The exposed edge of a β-strand poses a double chemical problem: its backbone needs hydrogen-bond partners in precise register, while the greasy side chains nearby need shelter from water. Here that edge belonged to a bacterial DapH/DapD/GlmU-related protein, and the binder was a 78-residue miniprotein.

Target sequence: KEVFIKRPFWAHVHISVMSSVSIGDNVLMASHIYIADNSHGFYGGGAQSSPDIPPIKRDYKIAPISIGNNVWIGEGVVIMPGVIIGDGSVIGANSTVTKSIPPNSIAVGQPAKVIKLFDRESQQWIMN

Starting binder: MSSKYLVIESLEIQPDDGGKTLTVKAVFEVVDDDDDDDDEEGSVEITVNDPNGKVDLKKVIQLILKVMRNFLQSLQQQ

Structure prediction before any mutation:
């Protein structure tokens, strides 16, 4: 929550684990990052949680998270259960990552969407 | 070799008295041997909810160390 002013770079990372979170090498993380491999309830797909049940009593959705190598995660990013972030990708500040991000991609937004892909032939980040 | 290294400033472990959750919080900094006290700080907090004893605490500690090492590596590349 601290506003970045007169200090050297300050990293605050909160990781909530019920199963597994893995993070690769050369991952640059800014401040106020939340990574959770779990959440309360199911709200898509097959059997789903009833809104009449208090959230704390709903079944946990648990799905491992993995973050690859050479990833840059911007300030204020939230990473949700089951997300795989491929090598070389960039997650823009204040993004909420609800779906996996392919390698060599730039994703931004709430929910995060891929806006650029790295093109090996031209060596440029190309609009998606 | 770089003159930068990690210093763990604090490590707090907070078990829930009910026994099913554990919060591990590390505050750390990267110190430059060749410089003044201009340090860069970070913190990592891992909350473990493991009612069935399936989360490997050794892996939780390794995750904390990985975050710290990545922070150090990013500063050494400057």
């Amino acid at each position: 929550k601290e506003v970045f002013i007169k200090r050297p770079f300050w990293a605050h990372v909160h990781i909530s684990v019920m199963s597994s979170v893995s993070i690769g090498d050369n991952v640059l993380m800014a401040s106020h990052i939340y990574i959770a491999d779990n959440s309360h309830g199911f709200y898509g797909g097959g059997a789903q949680s009833s809104p009449d049940i208090p959230p704390i009593k709903r079944d946990y959705k648990i799905a491992p998270i993995s973050i690859g190598n050479n990833v840059w995660i911007g300030e204020g990013v939230v990473i949700m259960p089951g997300v795989i972030i491929g090598d070389g990708s960039v997650i823009g500040a204040n993004s909420t990552v609800t779906k996996s991000i392919p390698p060599n991609s730039i994703a931004v937004g709430q929910p995060a969407k891929v806006i650029k892909l790295f093109d090996r032939e031209s060596q440029q980040w190309i609009m998606n | 070799m770089s003159s930068k290294y990690l210093v763990i400033e604090s490590l707090e472990i907070q078990p829930d008295d009910g026994g099913k959750t554990l919060t591990v919080k590390a505050v750390f900094e990267v110190v430059d041997d060749d410089d003044d006290d201009d340090d860069e700080e970070g913190s990592v907090e891992i909350t473990v909810n493991d009612p069935n004893g399936k989360v490997d605490l050794k892996k939780v500690i390794q995750l904390i160390l990985k975050v710290m090492r990545n922070f150090l590596q990013s500063l050494q590349q400057q």

Every structure here, and every gain, loss or tie, was computed rather than measured.

In the starting model, the binder's third strand paired with the target from Ala11 to Val17, while its helix lay against the target's Ile15, Ile23 and neighbouring residues. This design was the first lead.

## Candidate 1: position 47

The first change put isoleucine in place of Thr47, which hydrogen-bonded to the target's His14 and paired with the backbone of Ile15 and Val17. Predicted affinity stayed about the same, and the change was set aside. Isoleucine kept the pairing and packed against His14, which now hydrogen-bonded to the binder's Glu45, so the hydroxyl seemed dispensable.

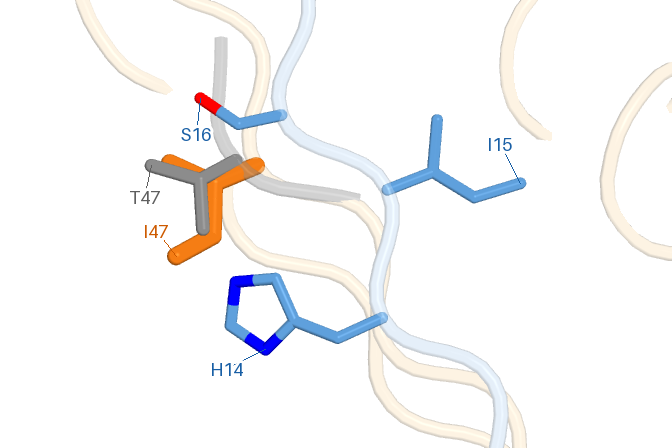
Isoleucine (orange) in place of Thr47 (gray), beside the target's His14, Ile15 and Ser16 (blue). Throughout, dashed lines are the polar contacts of just the one model drawn; the text counts only contacts that most of the models share.

## Candidate 2: position 46

Next came leucine in place of Ile46, which grazed the target's Ile15 and Val17. With leucine there, modelled binding fell, so isoleucine stayed. Leucine packed against both residues, but the binder's Glu41 and Ser43 lost hydrogen bonds to the target. Lacking isoleucine's β-branch, a fork next to the backbone, leucine may have supported the strand less well.

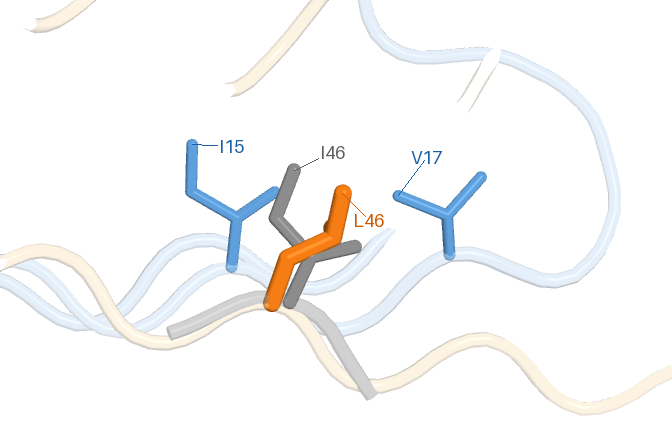
Leucine in place of Ile46, with the target's Ile15 and Val17.

## Candidate 3: position 49

This candidate had isoleucine in place of Asn49, which paired with the target's Val17, touched Met18 and hydrogen-bonded to Tyr60. The change was predicted to enhance affinity, and the candidate became the current lead. Isoleucine lost the Tyr60 bond but kept the other contacts. A nonpolar, strand-favoring residue probably suited Met18 better.

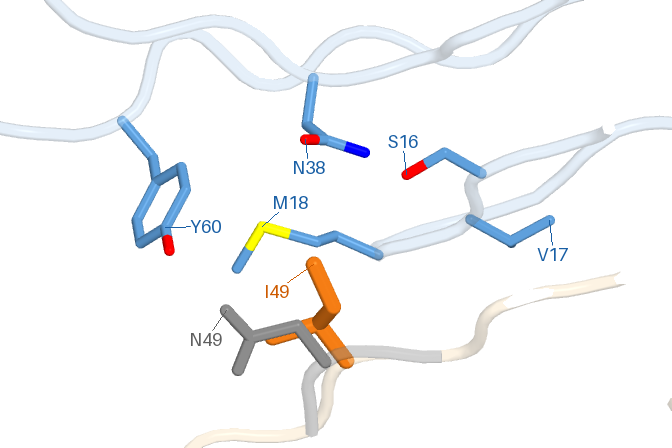
Isoleucine in place of Asn49, near the target's Val17, Met18 and Tyr60.

## Candidate 4: position 45

Arginine was tried in place of Glu45, which paired with the target's Val13 and Ile15 and leaned on His14. Against the current lead, this variant lost on computed affinity and was dropped. Unchanged contacts left the loss unexplained, though a positive charge may be less welcome beside histidine.

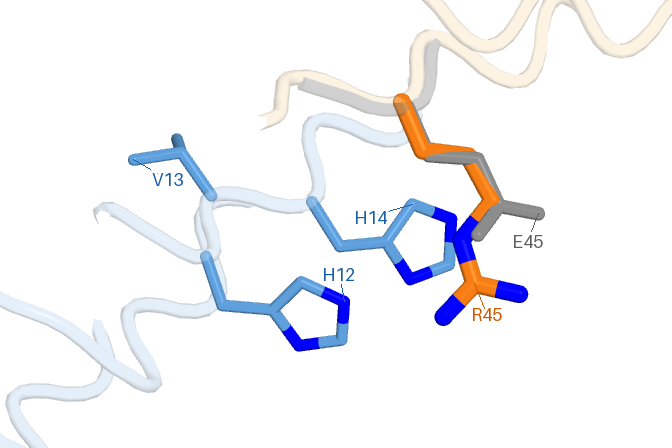
Arginine in place of Glu45, beside the target's His12, Val13 and His14.

## Candidate 5: position 43

Here tyrosine stood in place of Ser43, whose backbone bonded to the target's Ala11 and Val13. By the model's reckoning, this was a far weaker binder, and serine was retained. No reliable bound arrangement emerged; perhaps the large ring obstructed the strand pairing.

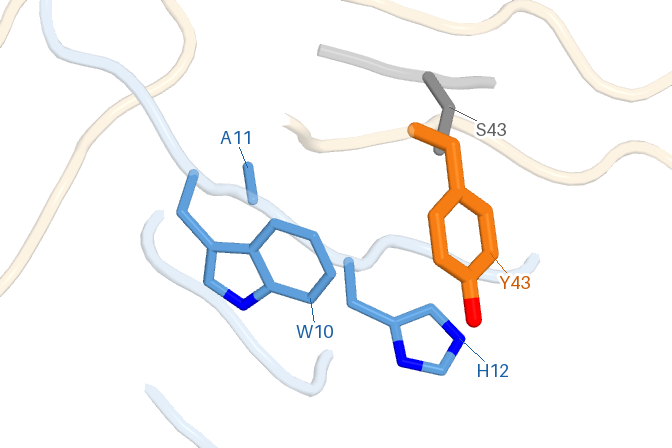
Tyrosine in place of Ser43, near the target's Trp10, Ala11 and His12.

## Candidate 6: position 18

The next change was aspartate in place of Gly18, a binder loop residue without lasting target contact. The modelled complex suggested little difference in binding, so the lead stood. Aspartate also stayed clear of the target, which probably explained the tie.

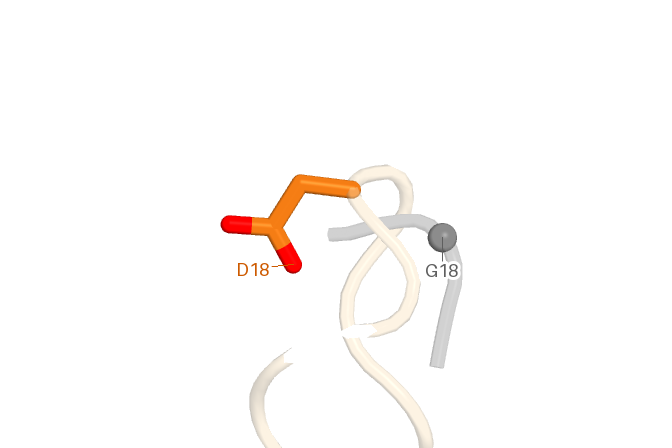
Aspartate in place of Gly18, with the old binder laid onto the new pose and no target residue close enough to draw.

## Candidate 7: position 49

Tyrosine went in place of Ile49, which paired with the target's Val17 and rested on Met18. Predicted affinity dropped sharply, and isoleucine remained. The complex could not be placed with confidence. This spot seemed to welcome a compact nonpolar group but not a bulky ring.

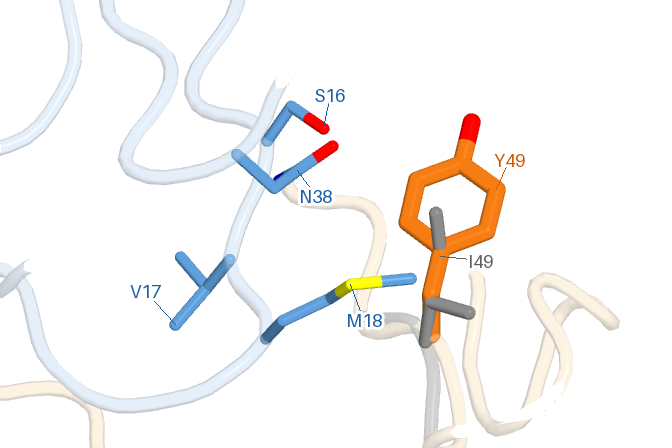
Tyrosine in place of Ile49, near the target's Ser16, Val17, Met18 and Asn38.

## Candidate 8: position 40

This candidate carried methionine in place of Glu40, which touched the target's Phe9 and hydrogen-bonded to its backbone. With methionine there, computed binding fell steeply, and the lead was unchanged. The model found no dependable pose. Methionine cannot match a carboxylate's hydrogen bonding, so this end of the strand may have lost an anchor.

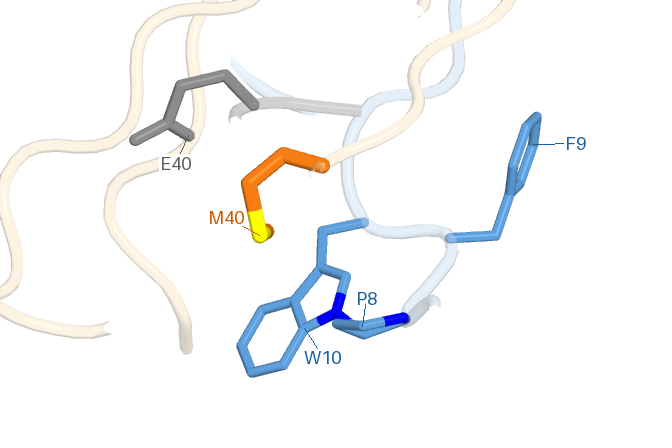
Methionine in place of Glu40, beside the target's Pro8, Phe9 and Trp10.

## Candidate 9: position 46

Valine was tested in place of Ile46, which only brushed the target's Ile15 and Val17. It was predicted to improve affinity over the current lead and was carried forward. Valine packed against Ile15, while the binder's Phe71 shifted from the target's Phe9 to Trp10. Unlike leucine, valine kept the β-branch, and its smaller size perhaps let the surfaces settle together.

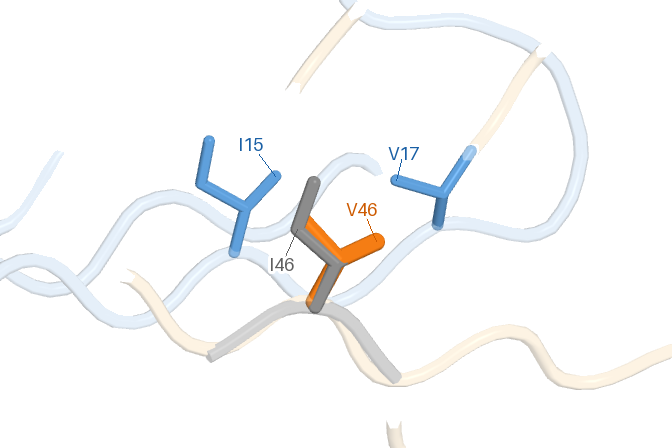
Valine in place of Ile46, with the target's Ile15 and Val17.

## Candidate 10: position 73

On the binder's helix, leucine went in place of Gln73, which lightly touched the target's Asn26. This variant lost heavily on predicted affinity and was discarded. It had no trustworthy pose. So faint a contact hardly explained the loss, although leucine may have been a poor neighbour for a polar loop.

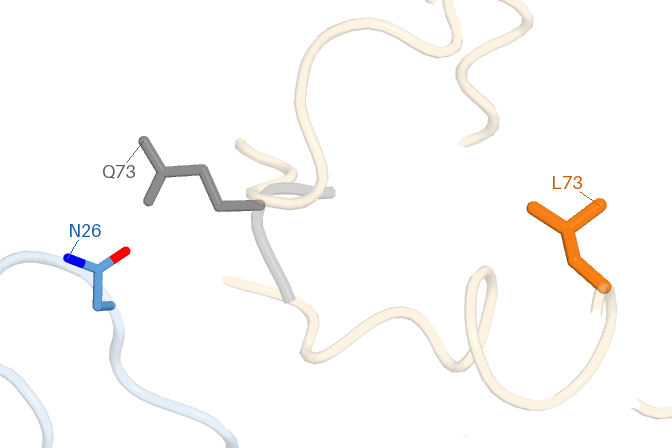
Leucine in place of Gln73, laid onto the earlier design's pose near the target's Asn26.

## Candidate 11: position 67

Another helix change put lysine in place of Val67, which skimmed the target's Val13, Ile15 and Ile23. The model rated this a much weaker binder than the current lead, so valine stayed. No convincing complex formed, plausibly because burying a charge among nonpolar side chains is costly.

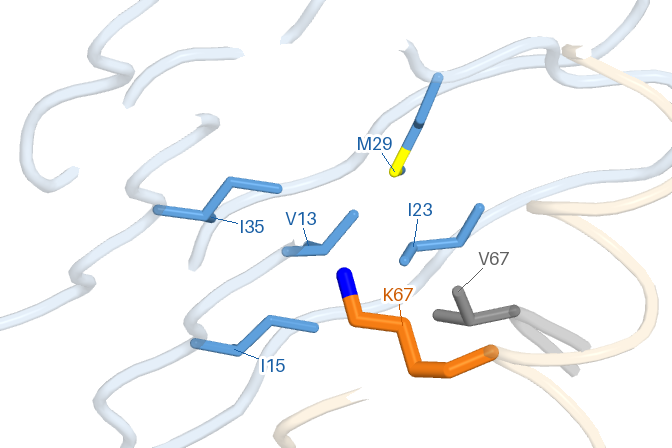
Lysine in place of Val67, laid onto the earlier design's pose near the target's Val13, Ile15 and Ile23.

## Candidate 12: position 41

Tyrosine was placed at Glu41, which touched the target's Arg7 and Phe9 and paired with the backbone of Trp10. The modelled complex suggested roughly unchanged binding, and glutamate was kept. Tyrosine packed on the target's Pro8 and Trp10 and made backbone bonds to Phe9 and Ala11, apparently trading one adequate arrangement for another.

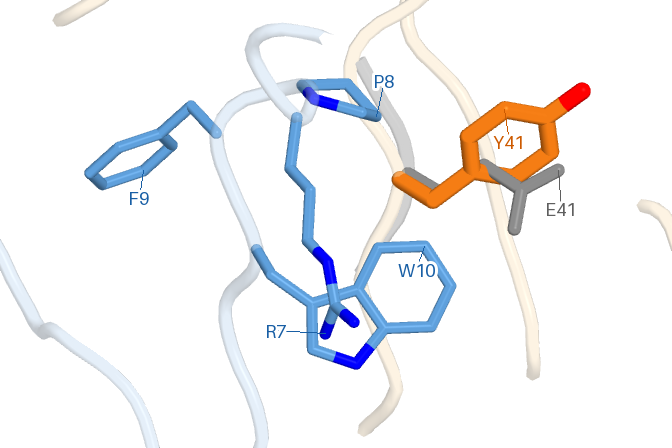
Tyrosine in place of Glu41, with the target's Arg7, Pro8, Phe9 and Trp10.

## Candidate 13: position 46

This candidate had alanine in place of Val46, which packed against the target's Ile15. The change lowered predicted affinity greatly and was not adopted. Alanine scarcely reached Ile15. Taken with leucine, isoleucine and valine, this suggested a need for a β-branched side chain just large enough to fill the space.

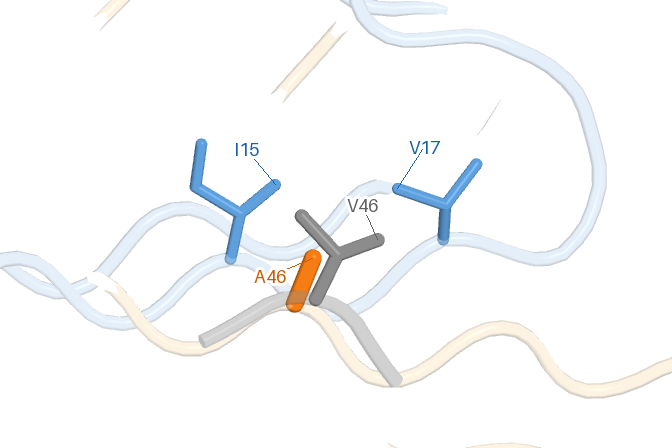
Alanine in place of Val46, with the target's Ile15 and Val17.

## Candidate 14: position 41

Serine came in place of Glu41, the neighbour of the target's Arg7, Phe9 and Trp10. Computed binding stayed about level, leaving the lead as it was. Serine only grazed Arg7 and Phe9. Since acidic, aromatic and small residues all fared alike, this side chain probably contributed little.

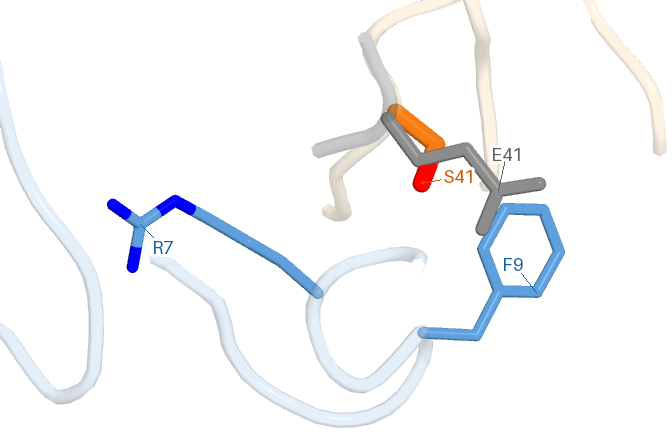
Serine in place of Glu41, near the target's Arg7 and Phe9.

## Candidate 15: position 78

At the binder's C-terminus, leucine went in place of Gln78, which had no persistent target contact. The change was predicted to roughly preserve affinity and was left out. Leucine found no stable partner either, so its greasiness presumably went unused.

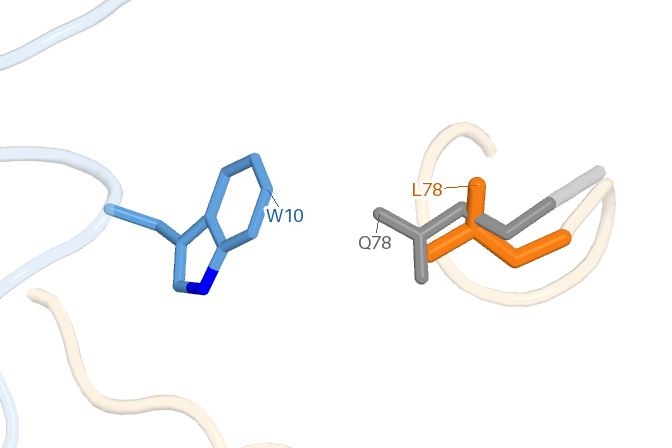
Leucine in place of Gln78, with the target's Trp10.

## Candidate 16: position 48

This change put methionine in place of Val48, which just reached the target's Val17. Against the current lead, the variant won on predicted affinity and took over. Methionine packed against Val17, its longer, flexible side chain probably bridging a gap that valine had left.

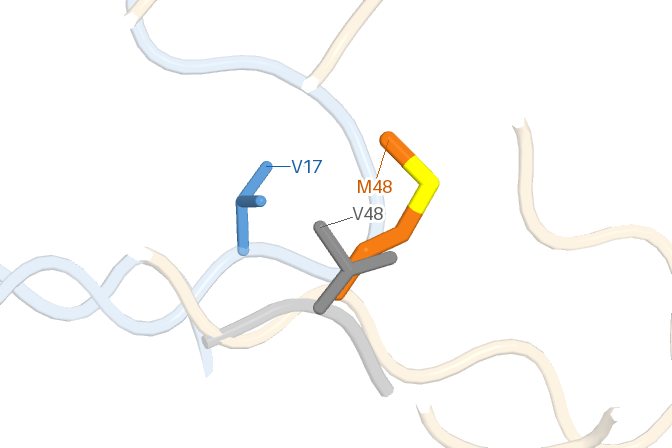
Methionine in place of Val48, with the target's Val17.

## What the predictions favor

The best design combined valine in place of Ile46, methionine in place of Val48 and isoleucine in place of Asn49. It was predicted to bind far better than the start, with a confidently modelled interface.

Final binder: MSSKYLVIESLEIQPDDGGKTLTVKAVFEVVDDDDDDDDEEGSVEVTMIDPNGKVDLKKVIQLILKVMRNFLQSLQQQ

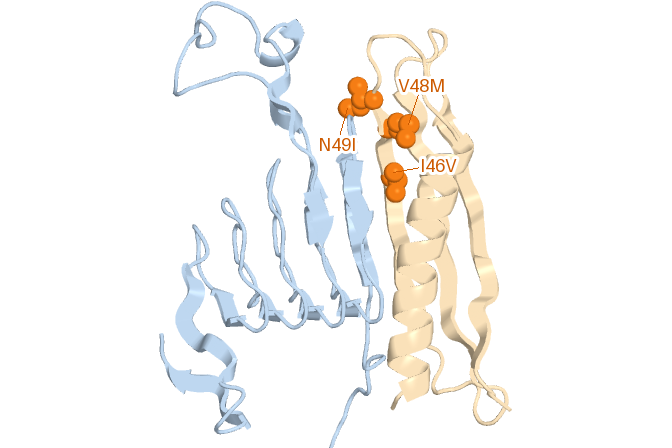
The whole final complex, with the target pale blue, the binder pale orange and the changed side chains as orange spheres.

The predictions favor a strand whose positions 43, 45, 47 and 49 pair with the target's backbone from Ala11 to Val17. Along it, they favor closely fitted nonpolar side chains: valine at 46 against the target's Ile15, methionine at 48 against Val17 and isoleucine at 49 against Met18. Glutamate at 40 and 45 and serine at 43 appear worth keeping.

On the binder's helix, Leu63 and Phe71 covered nonpolar target surface, Lys66 formed a salt bridge with the target's Asp25, and Asn70 bonded to the backbone nearby, though none of these was varied. Binder positions 18, 41, 47 and 78 tolerated the changes tried.

The predictions argue against bulky rings at 43 and 49, leucine or alanine at 46, positive charge at 45 or 67, and nonpolar replacements for Glu40 or Gln73. Above all, they favor intact backbone pairing, with each nonpolar side chain sized to its own space.